# Side-chain substitutions in a minibinder against a C_GCAxxG_C_C family protein

The target is a C_GCAxxG_C_C family protein from Oscillospiraceae.

Target sequence: MEEKCLSRCAAAYQYHQDGFNCAQSVVGAFQDLLGMDEKQAMAMAGGFGGGVGGSHAELCGAVSGGVLVLGLLTPHTDSADKEGKRRIYAVAKEFRSRFEAVFGLTRCGELLKARPGVTERNSASACLGVTAHCDNMIVTAVELVEQMLAEERE

Starting binder sequence: QSPRQRYYRRARRIRREFFRRLDRKLRRARARGASGKERQRIVMDEFRFYQRRANEARRELRRALQ

The two are predicted to dock like this:
């Protein structure tokens, strides 16, 4: 495991232990790349926790957090830039697909019911000794985003 | 200052120190040609140090709320 990936996963885990929700924790792990104040980042991500507002019905907060990170790193800020839109949609779809390949699900309530474990596909959770469901979701989301970023650098 | 406010400020300070210490140590390790295995060990050592400090802060908060 590359040390950059492991360090981001460790940071995300610790954000969650500090009391931030799943989405905030994933976003916090990439703080060095986002160019925004921590307070703003936490505010922007805050509503996505608990399957959007604690409903447990919608997208996992760890997935939402990953999409927020990817949006800032693959920005589409010009409404006329159709290529930029296509690019961020492709990146978001790929991330969601990878998360689903690891756990089989993406929605908060379904993941909470299934409580998928740690496998060779999410090795950062094993390295960090993660045992709780939400920590596994968070750490795995960060691992996948960092893997995608590393692939782009190649 | 409430116990929760003291905790939040302490936790944020510990977190910022974790980022700063880790960045410094990994930069130094790369400059001296440290192996990927040694760099990974640095991450795990810093993570465990951070965990201890964060756990201590949480214990203090719990005691203050009793």
């Amino acid at each position: 495991m590359e040390e950059k990936c492991l360090s981001r996963c460790a940071a995300a885990y610790q954000y969650h232990q500090d009391g931030f929700n799943c989405a905030q924790s994933v976003v916090g792990a990439f703080q060095d790349l986002l160019g925004m104040d921590e307070k703003q980042a936490m505010a922007m991500a805050g509503g996505f926790g608990g399957g959007v507002g604690g409903s447990h019905a919608e997208l996992c907060g760890a997935v939402s957090g990953g999409v927020l990170v990817l949006g800032l790193l693959t920005p589409h800020t010009d409404s006329a830039d159709k290529e930029g839109k296509r690019r961020i949609y492709a990146v978001a779809k790929e991330f969601r697909s990878r998360f689903e390949a690891v756990f089989g699900l993406t929605r908060c309530g379904e993941l909470l019911k299934a409580r998928p474990g740690v496998t060779e596909r999410n090795s950062a959770s094993a390295c960090l000794g993660v045992t709780a469901h939400c920590d596994n979701m968070i750490v795995t989301a960060v691992e996948l985003v960092e893997q995608m970023l590393a692939e782009e650098r190649e | 200052q409430s116990p929760r406010q003291r905790y939040y400020r302490r936790a944020r300070r510990i977190r910022r120190e974790f980022f700063r210490r880790l960045d410094r140590k990994l930069r130094r390790a790369r400059a001296r040609g440290a192996s990927g295995k040694e760099r990974q060990r640095i991450v795990m050592d810093e993570f465990r140090f951070y965990q201890r400090r964060a756990n201590e802060a949480r214990r203090e908060l719990r005691r203050a709320l009793q």

All structures and binding outcomes here are computed predictions, not measurements.

## Design 1

Q: Arg15, in the binder's first helix, lies against the target's Tyr15 and Phe20 and forms salt bridges with its Asp18 and Glu38. What does glutamate in place of Arg15 do?

A: It is predicted to weaken binding greatly, and no reliable bound arrangement emerges. A negative charge facing these acidic residues probably turns attraction into repulsion. The starting binder remains the incumbent, the best design so far.

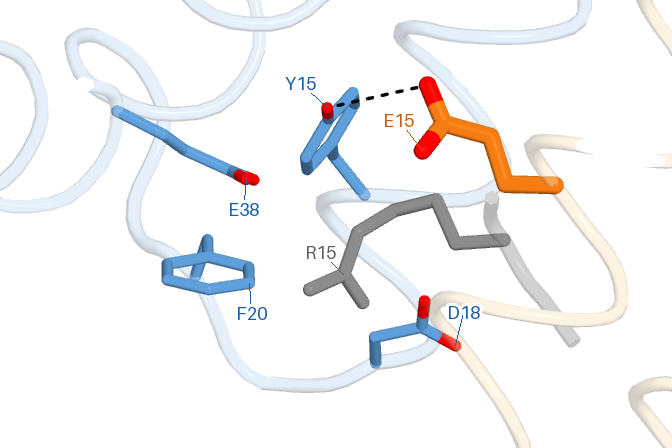
Glutamate (orange) in place of Arg15 (gray), with target residues Tyr15, Asp18, Phe20 and Glu38 in blue. Here and below, any dashes link polar atoms that lie close in one sampled model; the discussion ignores those that don't recur across predictions.

## Design 2

Q: Ala54, in the binder's second helix, only grazes the target's Gln14 and Asp18. How does leucine in place of Ala54 fare?

A: It scores far below the incumbent, and the binder cannot be placed with confidence. A light contact need not mean spare room: leucine's branched side chain may crowd this polar patch.

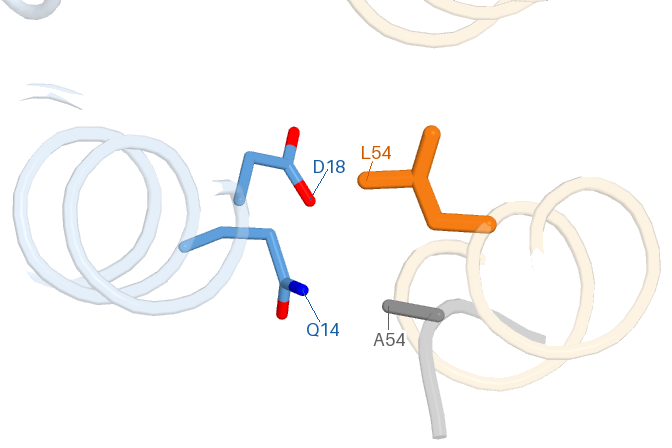
Leucine in place of Ala54, with target Gln14 and Asp18.

## Design 3

Q: The binder's Val43, in the second helix, nestles against the target's Glu3, Leu6 and Ser7. What follows from methionine in place of Val43?

A: The modelled interface deteriorates sharply, leaving no dependable pose. Both side chains are hydrophobic, so shape is the likely issue. Compact valine seems to fit a space too shallow for methionine.

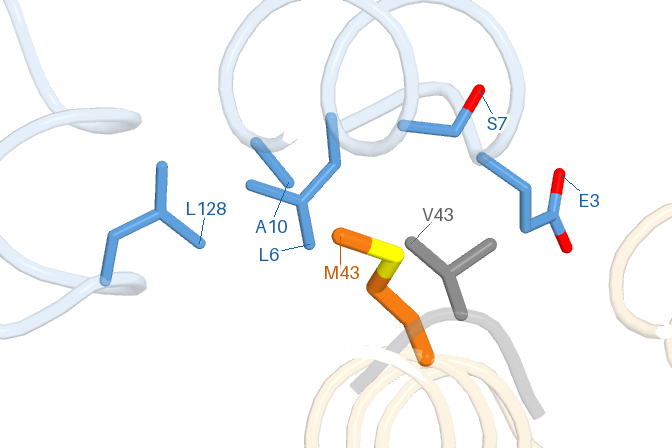
Methionine in place of Val43, with target Glu3, Leu6, Ser7, Ala10 and Leu128.

## Design 4

Q: Tyr7, in the binder's first helix, brushes the target's Gln17 and Asp18. What is the effect of lysine in place of Tyr7?

A: The predicted effect is negative, and the incumbent stays. Lysine finds no lasting partner, despite the nearby aspartate, although the binder's Met44 gains contact with target Cys127. Tyrosine may contribute more than its faint contacts suggest.

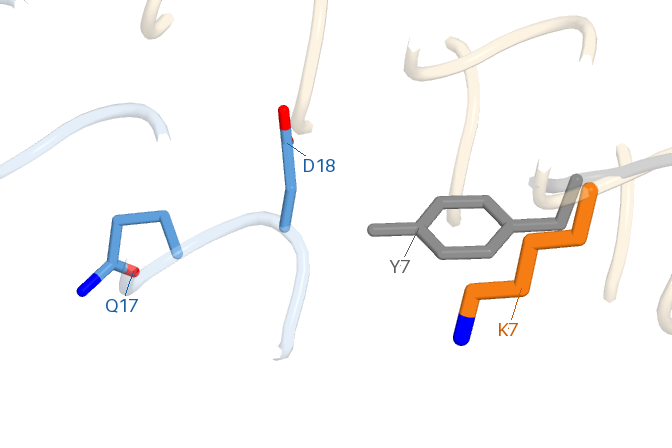
Lysine in place of Tyr7, with target Gln17 and Asp18.

## Design 5

Q: From the second helix, the binder's Phe47 rests on the target's Ala10, Tyr13 and Leu128. How does the calculation treat leucine in place of Phe47?

A: Leucine is strongly disfavored, and the complex has no well-defined structure. The broad aromatic ring probably covers this hydrophobic patch in a way that a smaller aliphatic side chain cannot.

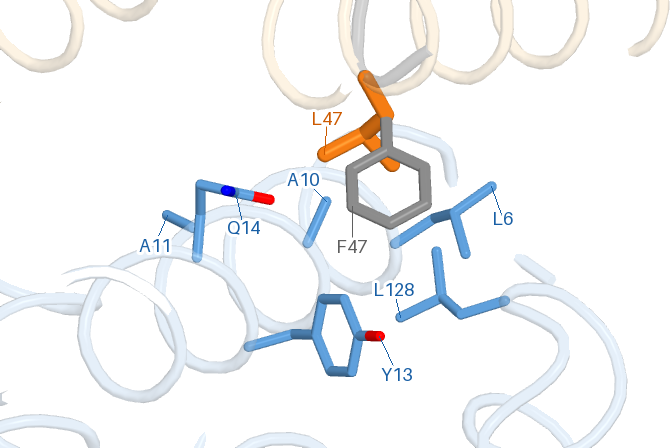
Leucine in place of Phe47, overlaid on the earlier design's pose, with target residues including Ala10, Tyr13 and Leu128.

## Design 6

Q: Arg39, in the binder's second helix, lies along the target's Glu3 and makes a salt bridge with it. What happens with histidine in place of Arg39?

A: The design falls far below the incumbent, with no trustworthy binding mode. Histidine is shorter and mostly uncharged at neutral pH, so it probably cannot maintain the ion pair.

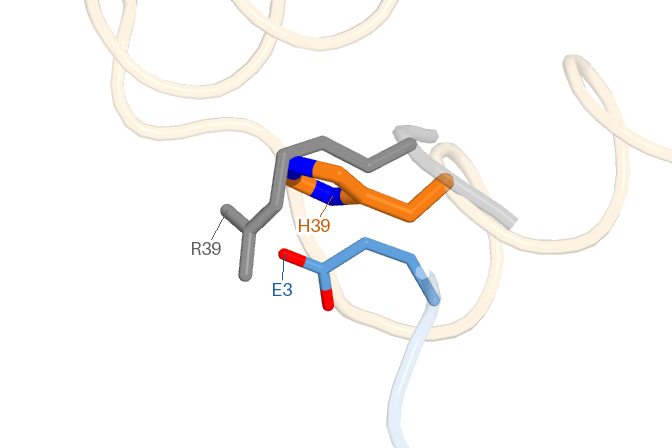
Histidine in place of Arg39, with target Glu3.

## Design 7

Q: The binder's Gln40, in the second helix, makes glancing contact with the target's Met1, Glu3 and Leu6. What does leucine in place of Gln40 do?

A: It is predicted to strengthen binding, and this design becomes the incumbent. Leu40 settles against target Glu3 and Leu6. A nonpolar side chain likely suits Leu6 and the aliphatic stem of Glu3 better than an amide does.

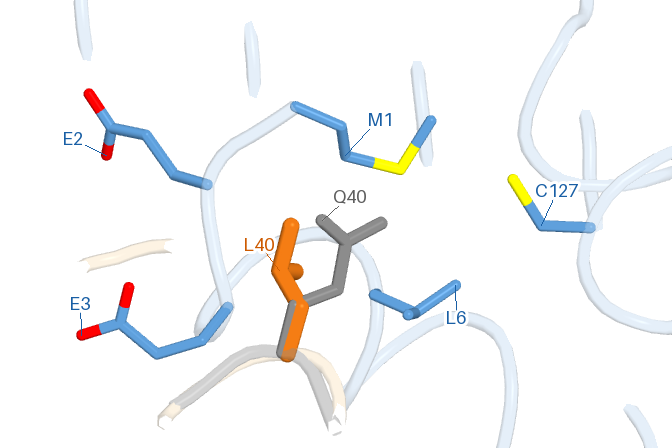
Leucine in place of Gln40, with target Met1, Glu2, Glu3, Leu6 and Cys127.

## Design 8

Q: Tyr50, in the binder's second helix, leans on the target's Gln14 and hydrogen-bonds to its Asp18. How does glutamate in place of Tyr50 compare?

A: The modelled interface deteriorates. Glu50 still meets Gln14, but the hydrogen bond to Asp18 is gone. The binder's Gln51 gains contact with target Tyr13 and a hydrogen bond to Gln14, while its Phe18 leaves target Ala11. A carboxylate near Asp18, replacing a largely nonpolar side chain, is a plausible cause.

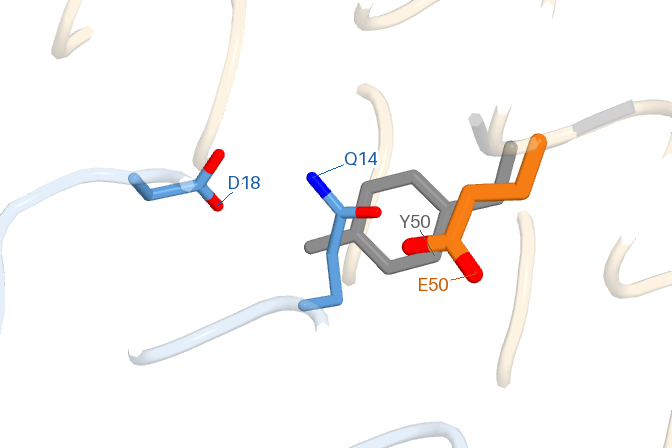
Glutamate in place of Tyr50, with target Gln14 and Asp18.

## Design 9

Q: Tyr8, in the binder's first helix, has no persistent contact with the target in the incumbent. What comes of glutamate in place of Tyr8?

A: The substitution is disfavored by the calculation. Glu8 does not engage the target either, so the contacts leave this result unexplained.

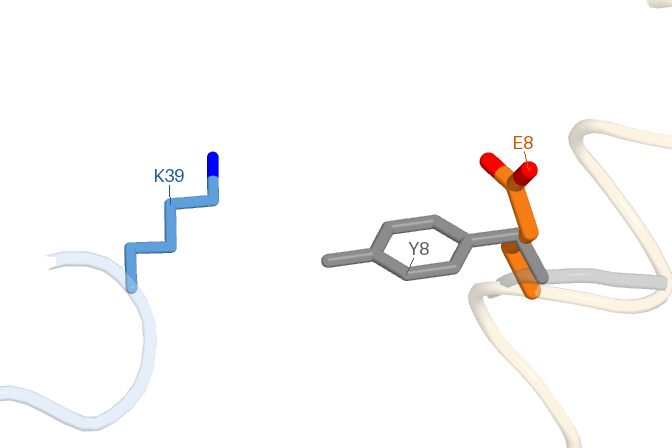
Glutamate in place of Tyr8, with target Lys39.

## Design 10

Q: The binder's Arg15 touches the target's Tyr15 and Phe20 and pairs with its Asp18 and Glu38. What is the effect of phenylalanine in place of Arg15?

A: The predicted effect is strongly negative, and no credible pose is found. A ring might suit the aromatic neighbors, but it cannot form salt bridges. Losing the positive charge appears costly even when no negative charge replaces it.

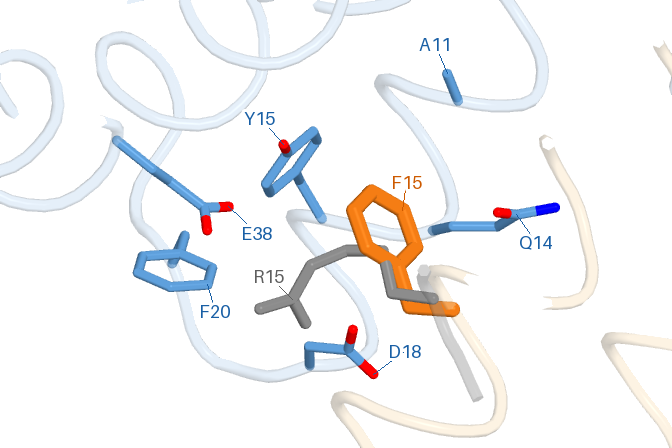
Phenylalanine in place of Arg15, with target residues including Tyr15, Asp18, Phe20 and Glu38.

## Design 11

Q: The binder's Leu40 sits against the target's Glu3 and Leu6. How does isoleucine in place of Leu40 fare?

A: It scores about level with the incumbent, so leucine is retained. Ile40 contacts the same residues, suggesting that this site accepts a medium-sized hydrophobic side chain with either branching pattern.

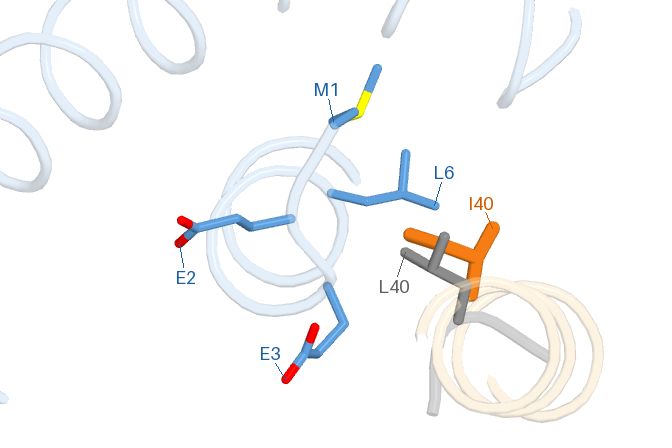
Isoleucine in place of Leu40, with target Met1, Glu2, Glu3 and Leu6.

## Design 12

Q: The binder's Arg15 spans the target's aromatic Tyr15 and Phe20 and acidic Asp18 and Glu38. What follows from histidine in place of Arg15?

A: Predicted binding weakens drastically, and the binder's placement becomes uncertain. Histidine can form hydrogen bonds but lacks arginine's reach and dependable charge. Together with the glutamate and phenylalanine results, this points to a need for a long, positive side chain.

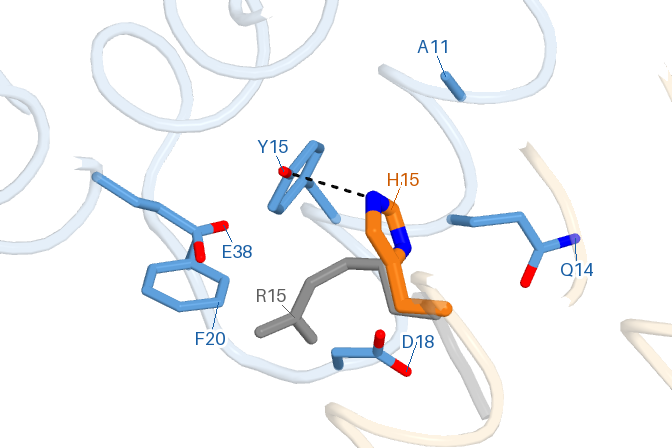
Histidine in place of Arg15, with target residues including Tyr15, Asp18, Phe20 and Glu38.

## Design 13

Q: The binder's Tyr7 is in marginal contact with the target's Gln17 and Asp18. What happens with leucine in place of Tyr7?

A: The design scores far below the incumbent. Leu7, like lysine before it, makes no sustained contact with the target. Tyrosine's ring or hydroxyl may matter at this polar edge, but the contacts do not account for so large a loss.

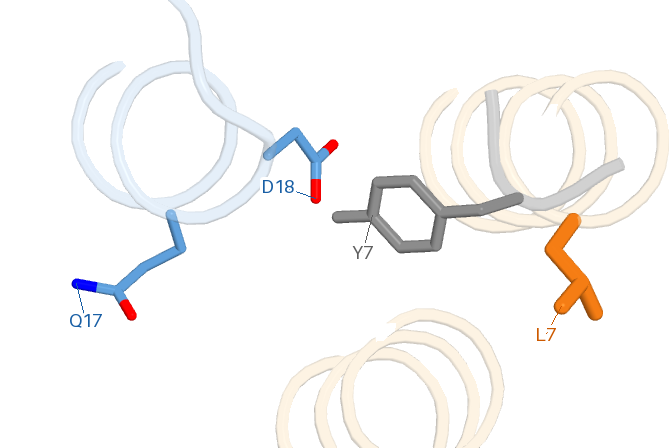
Leucine in place of Tyr7, with target Gln17 and Asp18.

## Design 14

Q: In the incumbent, second-helix Arg58 lies against the target's Gln17, hydrogen-bonds to that residue's backbone and forms a salt bridge with target Asp18. What does glutamine in place of Arg58 do?

A: It is predicted to weaken binding. Gln58 preserves the backbone hydrogen bond but loses the packing and the salt bridge. A neutral amide seems able to do only part of arginine's job.

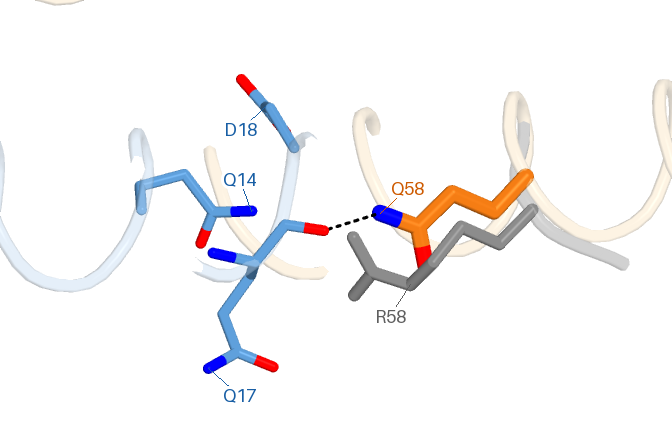
Glutamine in place of Arg58, with target Gln14, Gln17 and Asp18.

## Design 15

Q: The binder's Arg58 engages the target's Gln17, including its backbone, and the charge of target Asp18. How does histidine in place of Arg58 compare?

A: The modelled interface deteriorates severely. His58 holds no stable contact with the target, not even the hydrogen bond that glutamine kept. Its short, rigid side chain probably cannot reach, which would explain the larger loss.

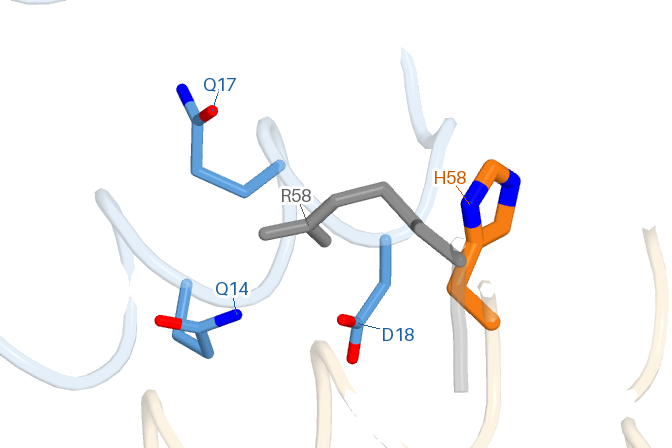
Histidine in place of Arg58, with target Gln14, Gln17 and Asp18.

## Design 16

Q: The binder's Tyr50 contacts the target's Gln14 and donates a hydrogen bond to its Asp18. What is the effect of methionine in place of Tyr50?

A: The modelled interface improves greatly, and this design, which also carries Leu40, becomes the incumbent. Met50 stays against Gln14 without the hydrogen bond, and the binder's Ala11 now meets target Asp18. Packing is lost between binder Phe18 and target Ala11, binder Phe19 and target Tyr15, and binder Arg58 and target Gln17.

A flexible, nonpolar side chain may let the helices seat more comfortably, although the contacts alone do not explain the size of the gain. Methionine and glutamate both give up the hydrogen bond, so glutamate's poor showing more likely reflects its charge.

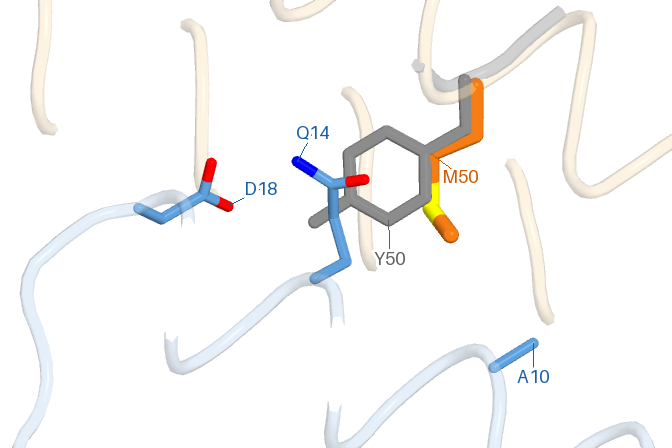
Methionine in place of Tyr50, with target Ala10, Gln14 and Asp18.

## Design 17

Q: The binder's Ala54 skims the target's Gln14 and Asp18. What comes of phenylalanine in place of Ala54?

A: It is disfavored by the calculation, and alanine stays. Phe54 does press against both residues, and the binder's Tyr7 gains packing and a hydrogen bond with target Asp18. However, binder Ala11 loses target Asp18, and binder Met44 loses target Cys127. The binder's Arg12 gives up a salt bridge with target Glu38 and ends up near the like-charged target Lys39.

The added bulk probably shifts the binder, trading local contacts for losses elsewhere. Leucine fared worse here, but in a different incumbent, so the two are not directly comparable.

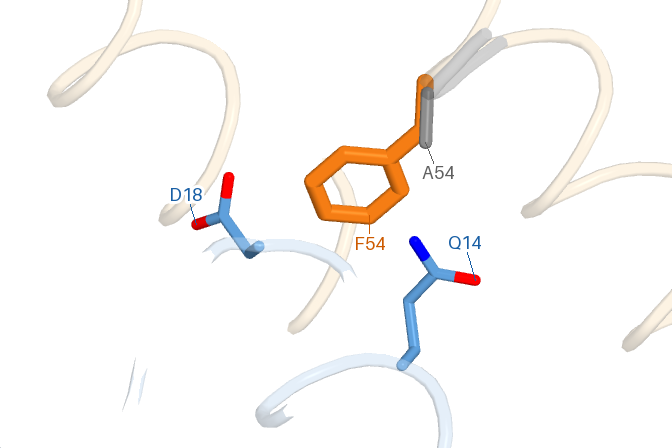
Phenylalanine in place of Ala54, with target Gln14 and Asp18.

## Design 18

Q: Gly36, in the binder's second helix, makes no consistent contact with the target. How does arginine in place of Gly36 fare?

A: Predicted binding is essentially unchanged, and the incumbent stands. Arg36 forms a salt bridge with target Glu2, in a loop at the start of the chain. Such a peripheral ion pair may gain little over contact with water.

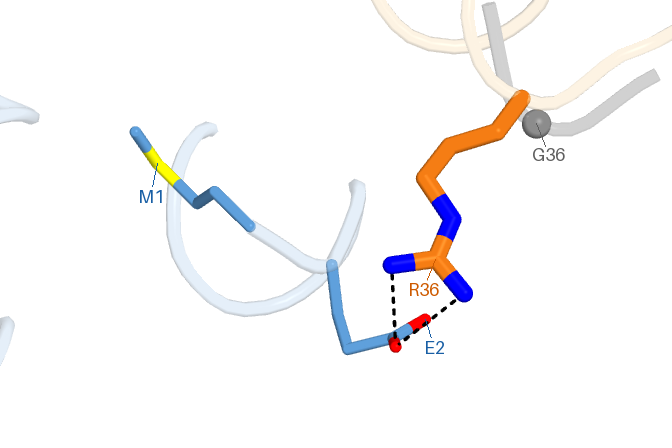
Arginine in place of Gly36, with target Met1 and Glu2.

## The final design and what the target wants

The best design overall is design 16, with leucine in place of Gln40 and methionine in place of Tyr50. It scores far above the starting binder, and its interface is predicted with confidence.

Final binder sequence: QSPRQRYYRRARRIRREFFRRLDRKLRRARARGASGKERLRIVMDEFRFMQRRANEARRELRRALQ

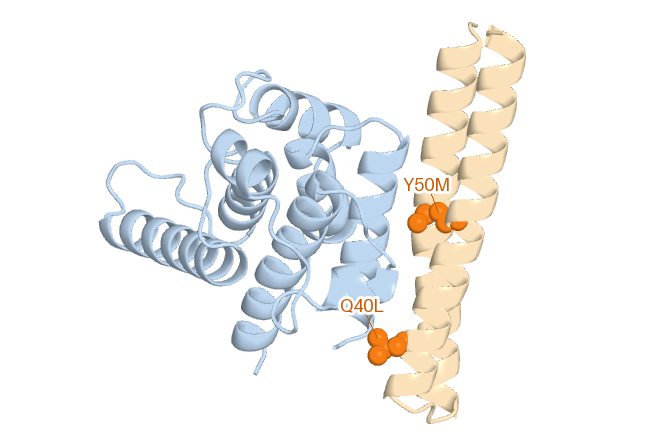
The final complex, with the target in pale blue, the binder in pale orange and the substituted side chains, Leu40 and Met50, as orange spheres.

The predictions favor long, positive side chains facing the target's acidic residues. On the binder, Arg15 pairs with Asp18 and Glu38, Arg39 with Glu3, and Arg58 with Asp18 and the backbone of Gln17. Binder Arg12 and Arg30 add salt bridges to target Glu38 and Glu3, respectively, though neither was varied.

Between these charged sites, the predictions favor closely fitted nonpolar side chains on the binder's second helix: leucine or isoleucine at 40 and compact valine at 43 against target Glu3 and Leu6, phenylalanine at 47 over target Ala10, Tyr13 and Leu128, and methionine at 50 against target Gln14. They also favor keeping the binder's Tyr7 and Tyr8 for less clear reasons, though Tyr8 does rest on target Phe20 in the final model.

The calculation disfavors shortening or neutralizing the tested arginines, placing glutamate near target Asp18, shrinking binder Phe47, and enlarging binder Val43 or Ala54. A new contact alone does not ensure better predicted binding, especially if it lies at the rim or displaces contacts elsewhere.